# Shaping a minibinder for a PadR transcription regulator

The target is the transcription regulator PadR N-terminal domain-containing protein.

Target sequence: MATDRRASWLKGVLDLLVLSCLTEGESYGYAIAHTLDAAGLGHIKGGTLYPVLNRLEEAGLVRAEFRAAERGPGRRYYRLTDEGRATLRHQSAQWETFQDSVRRVLTTPGGER

Starting binder sequence: SLPSSLRISDDEYERVFDIAERVVRENGLTDPVEAARAVEEEMRRNGLSKLLAKVQARGVMFPVADFVLQ

Modelled complex:
């Protein structure tokens, strides 16, 4: 059976996808992973996701706050900063160009395009 | 912000989550406080006290446990 390549491919774009998950409001790690899985990108382990969240926080692109819950433990919520929103806009445009180039190579054998 | 010596590397995060997933699964844990304590104990038992100190200093043990239990 062929190796599932989604994890390898995601490493190059996961930072951008995580930023995108935060555009409509703050979220937390599992909800982000669930959103990506629901989009067909596969199960994303916490050990893959949390380094991304940490990196984005250290770069000032997201901000995290722990929120205690009335029942049970609280959650660490992430939200975009202004710099995070700007980075998301710029990198989304760059990714669209890159994605189109990849698609063209994969669908245009012999230079039909 | 925390000193860089307390930064958790990508490989260290993977190790912490792998341990947490195993501990929760093997012990049938469903409560995040119990899960966090069990993960800390497992890390101590396996000689990962330095990594555990980083995890505790960064305040991520509960987030790790919460994530794994979902």
């Amino acid at each position: 059976m062929a190796t599932d390549r989604r994890a390898s491919w995601l490493k190059g774009v996961l930072d951008l996808l995580v930023l995108s998950c935060l555009t409509e409001g703050e979220s937390y790690g599992y909800a982000i992973a669930h959103t990506l899985d629901a989009a067909g990108l596969g199960h994303i382990k916490g050990g893959t996701l949390y380094p991304v969240l940490n990196r984005l926080e250290e770069a000032g692109l997201v901000r995290a706050e722990f929120r205690a819950a009335e029942r049970g433990p609280g959650r660490r919520y992430y939200r975009l900063t202004d710099e995070g929103r700007a980075t998301l806009r710029h990198q989304s445009a760059q990714w669209e160009t890159f994605q189109d180039s990849v698609r063209r190579v994969l669908t245009t054998p012999g230079g039909e395009r | 912000s925390l000193p860089s010596s307390l930064r958790i590397s990508d490989d260290e995060y993977e190790r912490v989550f792998d341990i947490a997933e195993r501990v929760v699964r093997e012990n049938g844990l469903t409560d995040p406080v119990e899960a966090a304590r069990a993960v800390e104990e497992e890390m101590r038992r396996n000689g990962l006290s330095k990594l555990l100190a980083k995890v505790q200093a960064r305040g991520v043990m509960f987030p790790v446990a919460d994530f794994v239990l979902q």

Nothing here is measured in a lab: every structure and every effect on binding is a computational prediction.

## Helix 1 and the loop before it

Is R7S+Y13F predicted to strengthen or weaken the starting design's binding? To weaken it. The binder's R7 forms a salt bridge with target E58, and its Y13 rests against target Y50, P51 and N54. Serine removes the charge and phenylalanine the hydroxyl, but the variant cannot be placed reliably, so neither replacement can be singled out.

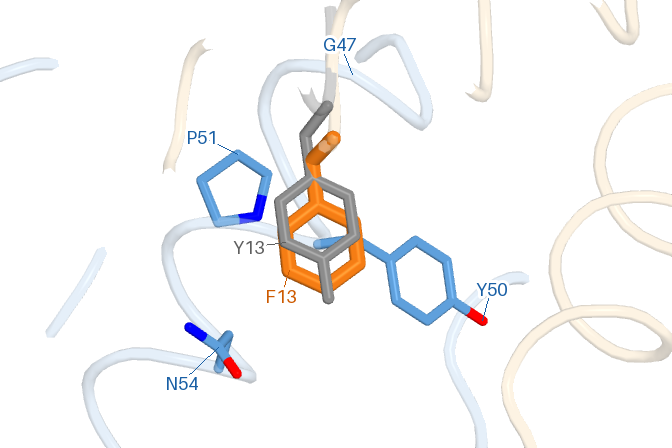
Y13F beside target Y50, P51 and N54, with the old side chain in gray, the new one in orange and target residues in blue. Each close-up shows one of several predicted models, with close polar atoms joined by dashes; only those that persist from model to model count as bonds in the text.

What does Y13L+F17L do to the interaction? It is predicted to loosen it relative to the parent, the best design so far. Alongside Y13, the binder's F17 covers target G46, G47 and Y50. Glycines leave backbone exposed, which suits a flat ring, and leucines may cover it less well. No dependable complex emerges to check this.

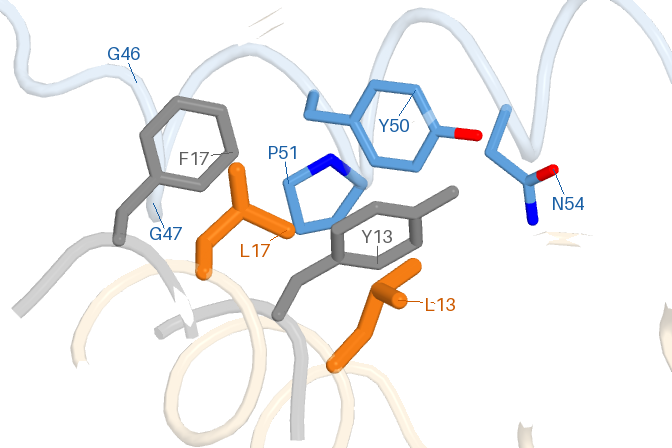
Y13L+F17L with target G46, G47, Y50, P51 and N54.

## Around the target's N54, P73 and R75

How does P32F+D66S bind compared with the parent? More weakly, by prediction. The parent sets P32 against target P73 and pairs D66 with target R75. A bulky ring might crowd the first contact, and serine cannot supply the charge for the second, though the variant's position is too uncertain to tell.

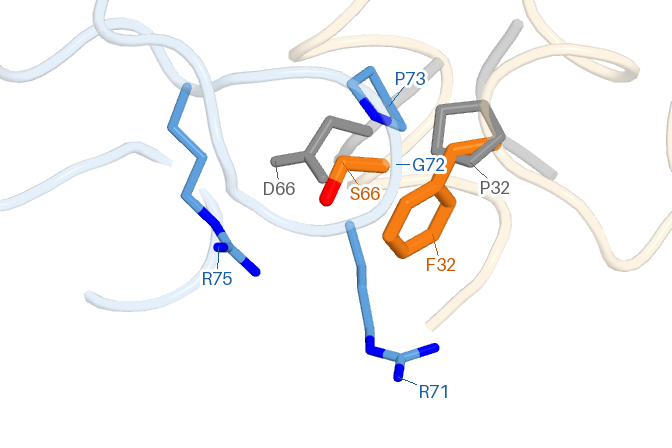
P32F+D66S near target P73 and R75.

Do Y13F+R58H and the parent bind about equally? Yes, in the model they do. The binder's F13 keeps the tyrosine's packing against target Y50, P51 and N54. Its H58 only grazes target N54 and R76, where arginine made a hydrogen bond to N54. The starting design apparently tolerates this pair, which hints that R7S is the costlier half of the first step.

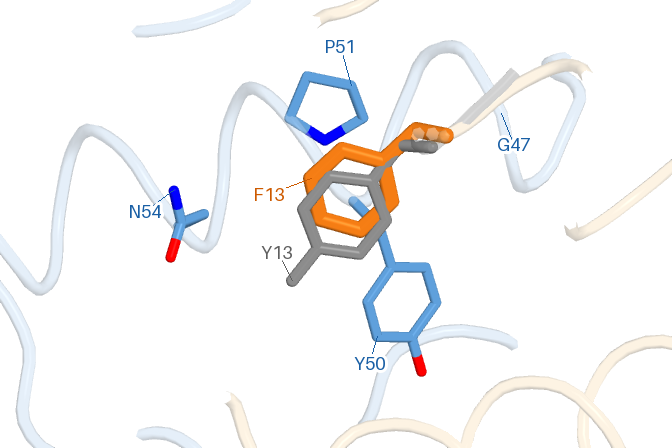
Y13F among target G47, Y50, P51 and N54.

What does P63D+Q70E do to the strength of the complex? It is predicted to strengthen it greatly. The binder's P63 simply leans on target Y50, whereas D63 forms a salt bridge with target R75 and a hydrogen bond to the backbone of R76. At binder position 70, glutamate keeps glutamine's contact with target Y30.

Two added acids plausibly suit these neighboring arginines. The new bonds belong to D63, but the replacements arrive together and share the credit. Both carry forward into the new parent.

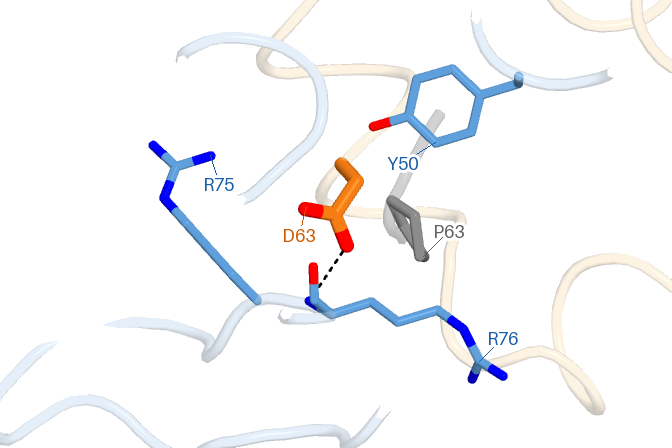
P63D with target Y50, R75 and R76.

Is I8F+D66E expected to strengthen or weaken binding? To weaken it. The binder's I8 only brushes target N54, while F8 makes a backbone hydrogen bond to it. E66 preserves the salt bridge with target R75, and the binder's F67 adds a contact with target L49. These contacts do not explain the decline.

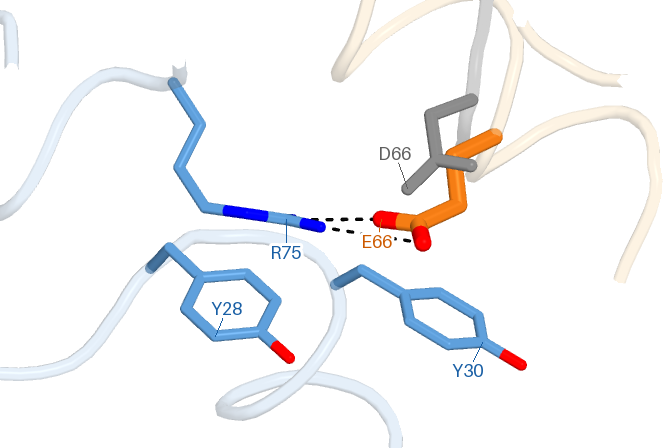
D66E with target Y28, Y30 and R75.

## Along the target's G47 to R55

What does D10F+E14N do to the interaction? It loosens it sharply in the prediction. The binder's F10 still meets target P51 but cannot make aspartate's salt bridge with R55, while N14 touches target G47 as glutamate did. Farther off, the binder's D63 loses its hydrogen bond to target R76, and F67 leaves target G29 and K45. The missing charge pair is a likely contributor.

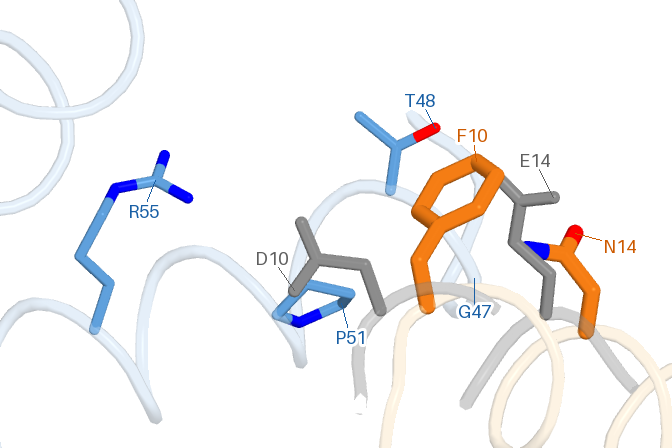
D10F+E14N with target G47, T48, P51 and R55.

How does I8F+Y13F bind next to the parent? Far more weakly, the model says. The binder's F8 skims target N54 just as isoleucine does, and F13 retains the ring contacts. Binder E14 leaves target G47, while E70 gains a hydrogen bond to target Y30. Little here accounts for so large a drop, though Y13F's earlier tolerance casts suspicion on I8F.

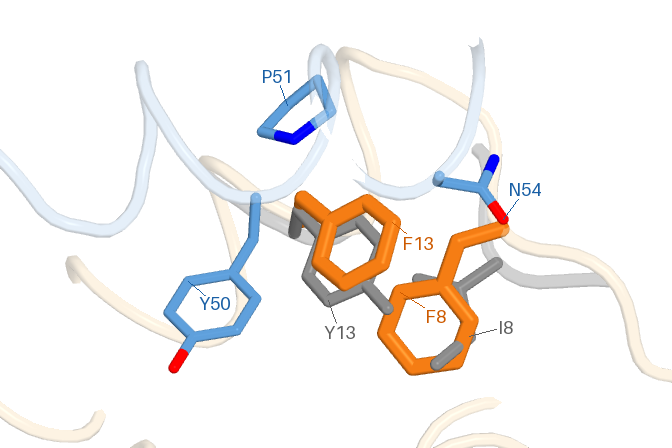
I8F+Y13F near target Y50, P51 and N54.

Is it true that L6S+I8F binds about as well as the parent? No, its predicted binding is much worse. Neither residue at binder position 6 holds onto the target, and position 8 remains marginal. Yet D63 trades its hydrogen bond to target R76 for one to Y50, and F67 loses target K45. These loop residues may help support the binder's shape, although I8F is never tested alone.

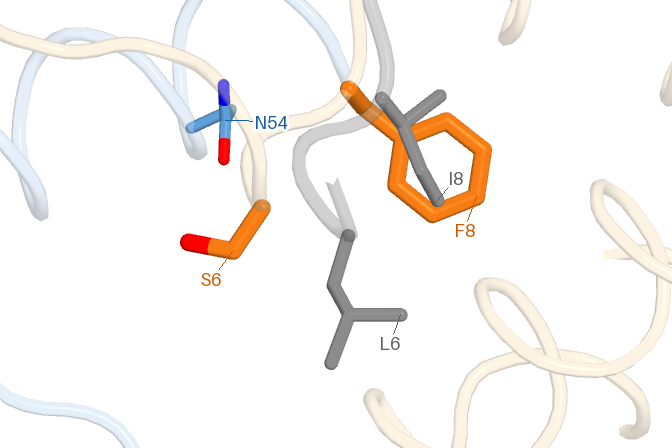
L6S+I8F near target N54.

## Helices 2 and 3, facing the target's P73 and R76

What does A36R+K50P do to the strength of the complex? It strengthens the predicted complex. The binder's R36 just reaches target P73, which alanine does not, and its position 50 has no lasting target contact before or after.

The differences lie mostly elsewhere. Binder P32 settles against target P73, F62 moves from P73 to target F66, and the G59 backbone forms a hydrogen bond to target R76. Binder R58 gives up a salt bridge with target E57 but also escapes the like charge of R76. The benefit therefore looks indirect, and cannot be assigned to either replacement. Both join the parent.

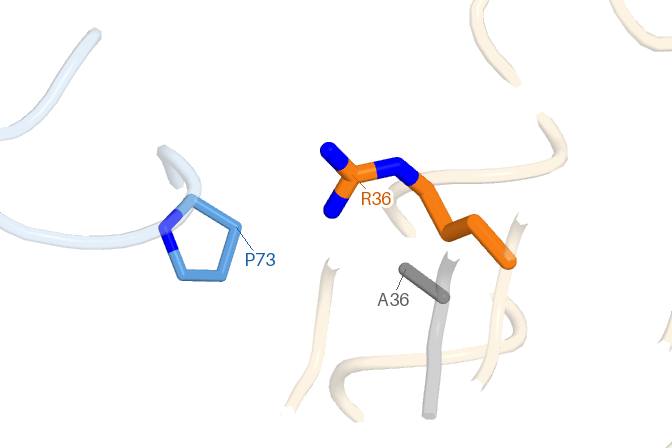
A36R beside target P73.

Is R7N+R58Y predicted to strengthen or weaken binding? To weaken it greatly. The binder's R7, now only glancing off target E58, loses that contact as asparagine. Binder R58 makes hydrogen bonds to target N54 and, through backbone, to R76, whereas Y58 merely lies against R76. The binder repositions and D10 separates from target R55, suggesting that one or both arginines help set its orientation.

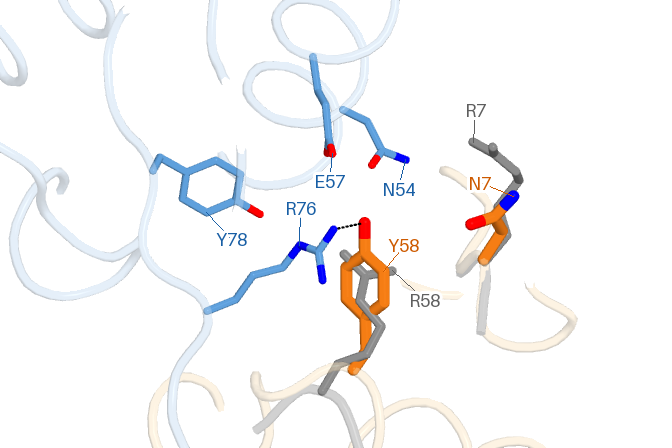
R7N+R58Y with target N54, E57, R76 and Y78, the old binder overlaid on the new pose.

What does R7N+L52M do to the interaction? It is expected to loosen it severely. Binder position 7 again loses target E58, and neither L52 nor M52 engages the target. The binder sits differently, with Y13 leaving target Y50 and N54 for G47. New polar contacts from binder E14 and D18 to target T48 and K45 apparently fail to compensate.

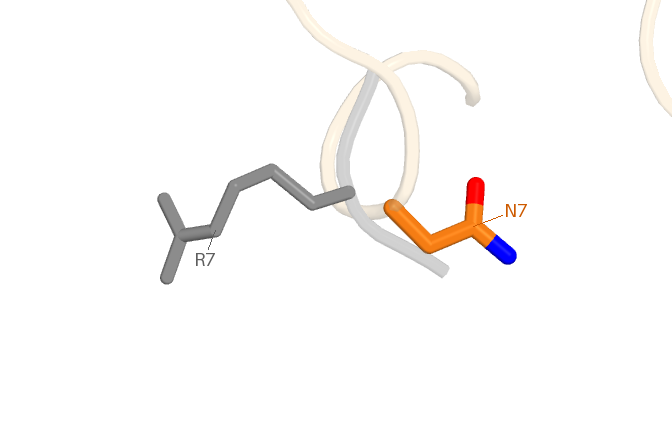
R7N, with the old binder overlaid on the new pose and no target residue near enough to draw.

## Helices 1, 3 and 4 around the target's Y50

How does Y13H+E21D bind compared with the parent? Much more weakly, by prediction. In this parent, Y13 adds a hydrogen bond with target N54 to its ring contacts, while E21 lightly touches target K45 and G46. Histidine's smaller, more polar ring may fill the site poorly, but the variant yields no trustworthy arrangement to inspect.

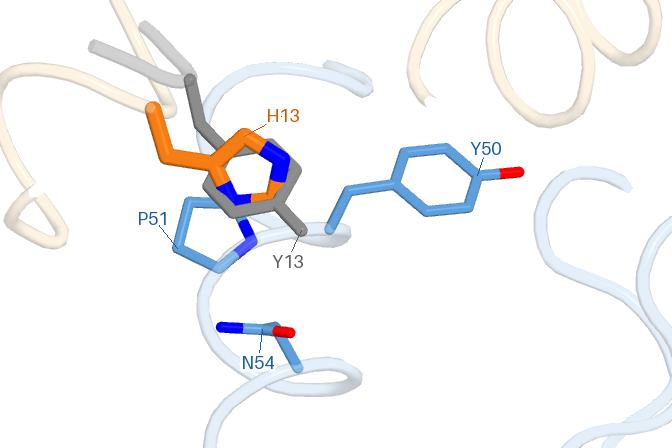
Y13H with target Y50, P51 and N54.

Do R58Y+E70Q and the parent bind about equally? No, the variant is predicted to bind far worse. The binder's Y58 loses arginine's hold on target N54 and R76. The parent's E70 now forms a salt bridge with target R75, and neutral Q70 manages only a backbone hydrogen bond there, while staying against Y30. The binder also moves, pulling Y13 off target Y50 and N54, so both lost anchors may matter.

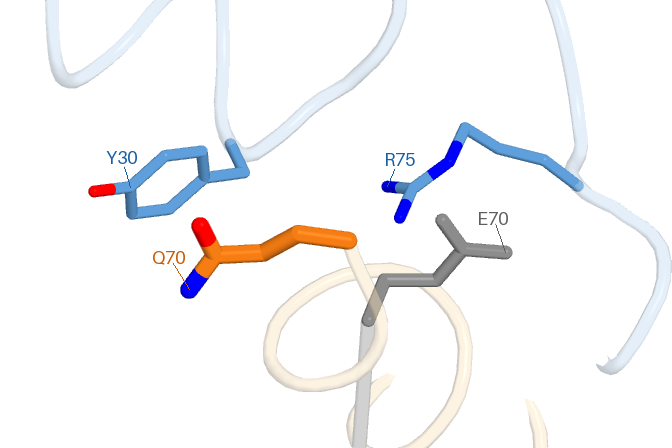
E70Q with target Y30 and R75, the old binder overlaid on the new pose.

What does R36I+E70D do to the strength of the complex? It weakens it greatly in the model. The binder's I36 loses the faint contact with target P73. D70 keeps the salt bridge with target R75 but, one carbon shorter, no longer rests on Y30. The binder shifts, and both Y13 and R58 part from target N54. Position 70 may need reach as well as charge, though R36I could be responsible too.

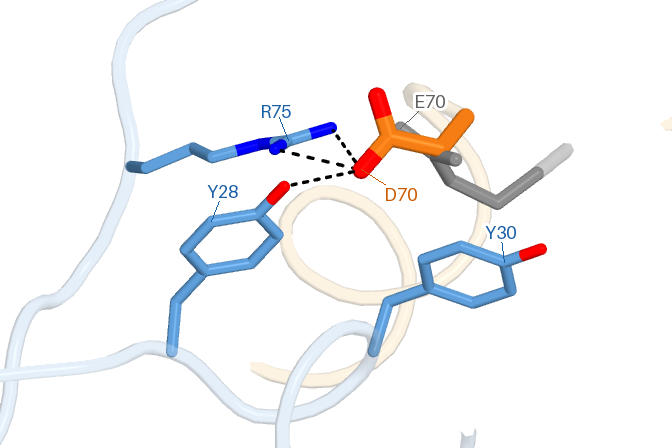
E70D with target Y28, Y30 and R75.

Is R58L+V60T expected to strengthen or weaken binding? To weaken it substantially. The binder's L58 keeps the backbone hydrogen bond to target R76, but its nonpolar side chain cannot bond to N54. T60 presses against target Y50 and R76, where valine only brushed R76. Meanwhile, the P32, G59 and F62 contacts gained with A36R+K50P disappear, which may outweigh the added packing.

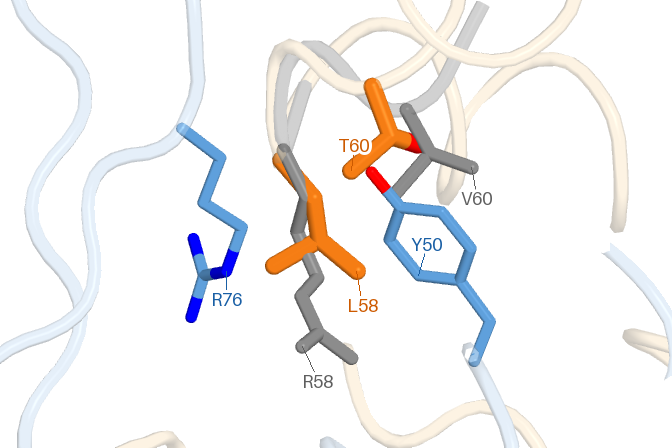
R58L+V60T with target Y50 and R76, the old binder overlaid on the new pose.

What does E14V+D63E do to the interaction? It loosens the modelled interaction markedly. The binder's V14 sits closer against target G47 than glutamate does. The parent's D63 now forms its salt bridge with target R76, and the longer E63 exchanges that for hydrogen bonds to target Y50 and the R76 backbone. Binder D10 also loses its pairing with target R55, and G59 its bond to R76. Keeping an acid does not appear to guarantee its geometry.

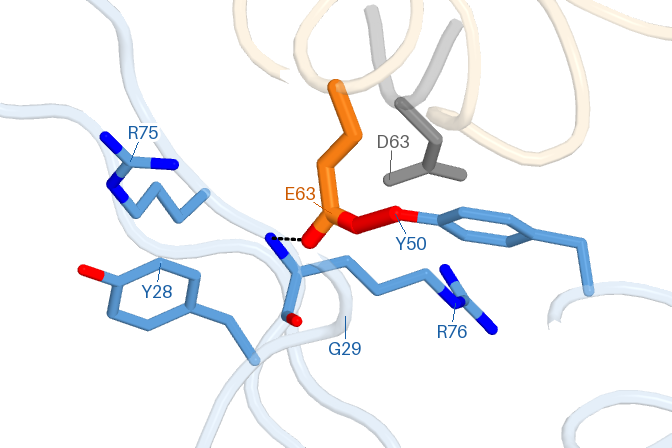
D63E with target Y50, R75 and R76.

How does Y13F+E70Q bind relative to the parent? Far more weakly, according to the prediction. The binder's F13 keeps its packing but drops the hydrogen bond to target N54, and Q70 keeps target Y30 but drops the salt bridge with R75. Binder G59 and D63 also lose their bonds to target R76. Shape alone seems insufficient here, and the hydroxyl may count for more than in the starting design.

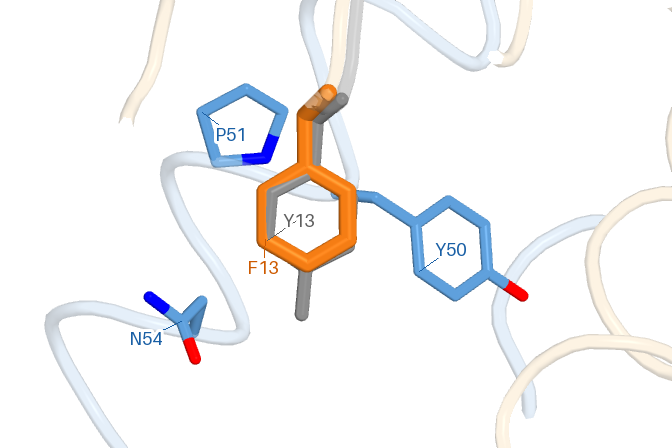
Y13F against target Y50, P51 and N54.

Is it true that L2K+D10E binds about as well as the parent? No, it is predicted to bind much worse. The binder's K2 loses leucine's slight contact with target E58, despite the opposite charges. E10 stays against target P51 but misses the salt bridge with R55, and binder G59 again releases target R76. Aspartate's shorter side chain may be what places the charge correctly.

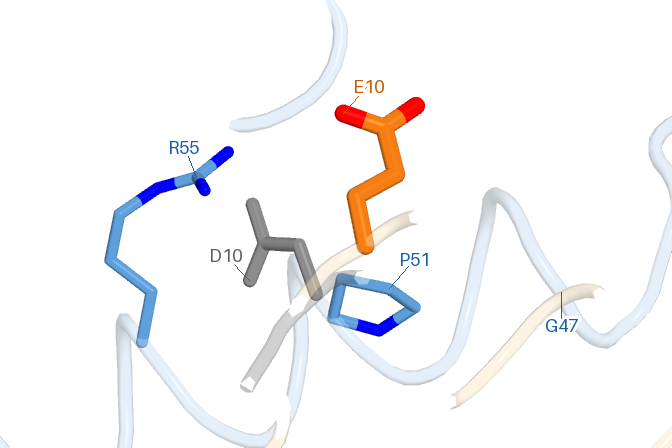
D10E with target G47, P51 and R55.

## What this target wants from a binder

The best design carries A36R+K50P+P63D+Q70E and is predicted to bind far better than the starting design, with a confidently modelled interface.

Final binder sequence: SLPSSLRISDDEYERVFDIAERVVRENGLTDPVEARRAVEEEMRRNGLSPLLAKVQARGVMFDVADFVLE

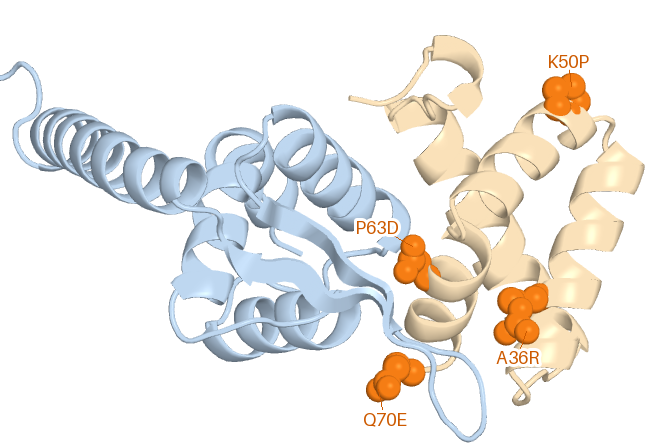
The whole final complex, with the target in pale blue, the binder in pale orange and side chains that differ from the start as orange spheres.

The predictions favor an aromatic center with acids around it. The binder's Y13, F17 and F67 surround target Y50, with Y13 also reaching P51 and N54, F17 covering G46 and G47, and F67 extending to G29, Y30, A33 and K45. Beside them, binder P32 and F62 supply nonpolar contacts with target P73 and F66.

The target's arginines are best met by acids of the right length: binder D10 for R55, D63 for R76, and D66 and E70 for R75, with E70 also resting on Y30. Binder R58 contributes a hydrogen bond to target N54, and it joins G59 in backbone bonds to R76. R36 and P50 are worth keeping as a pair, although they make little direct contact.

Because every step pairs two replacements, the warnings are inferences. The predictions argue against neutralizing those acids or swapping aspartate and glutamate, shrinking the rings at binder positions 13 and 17, putting tyrosine or leucine at 58, and disturbing the loop around R7 and I8. They also discourage adding a local contact at the expense of the bonds to target N54, R55, R75 and R76.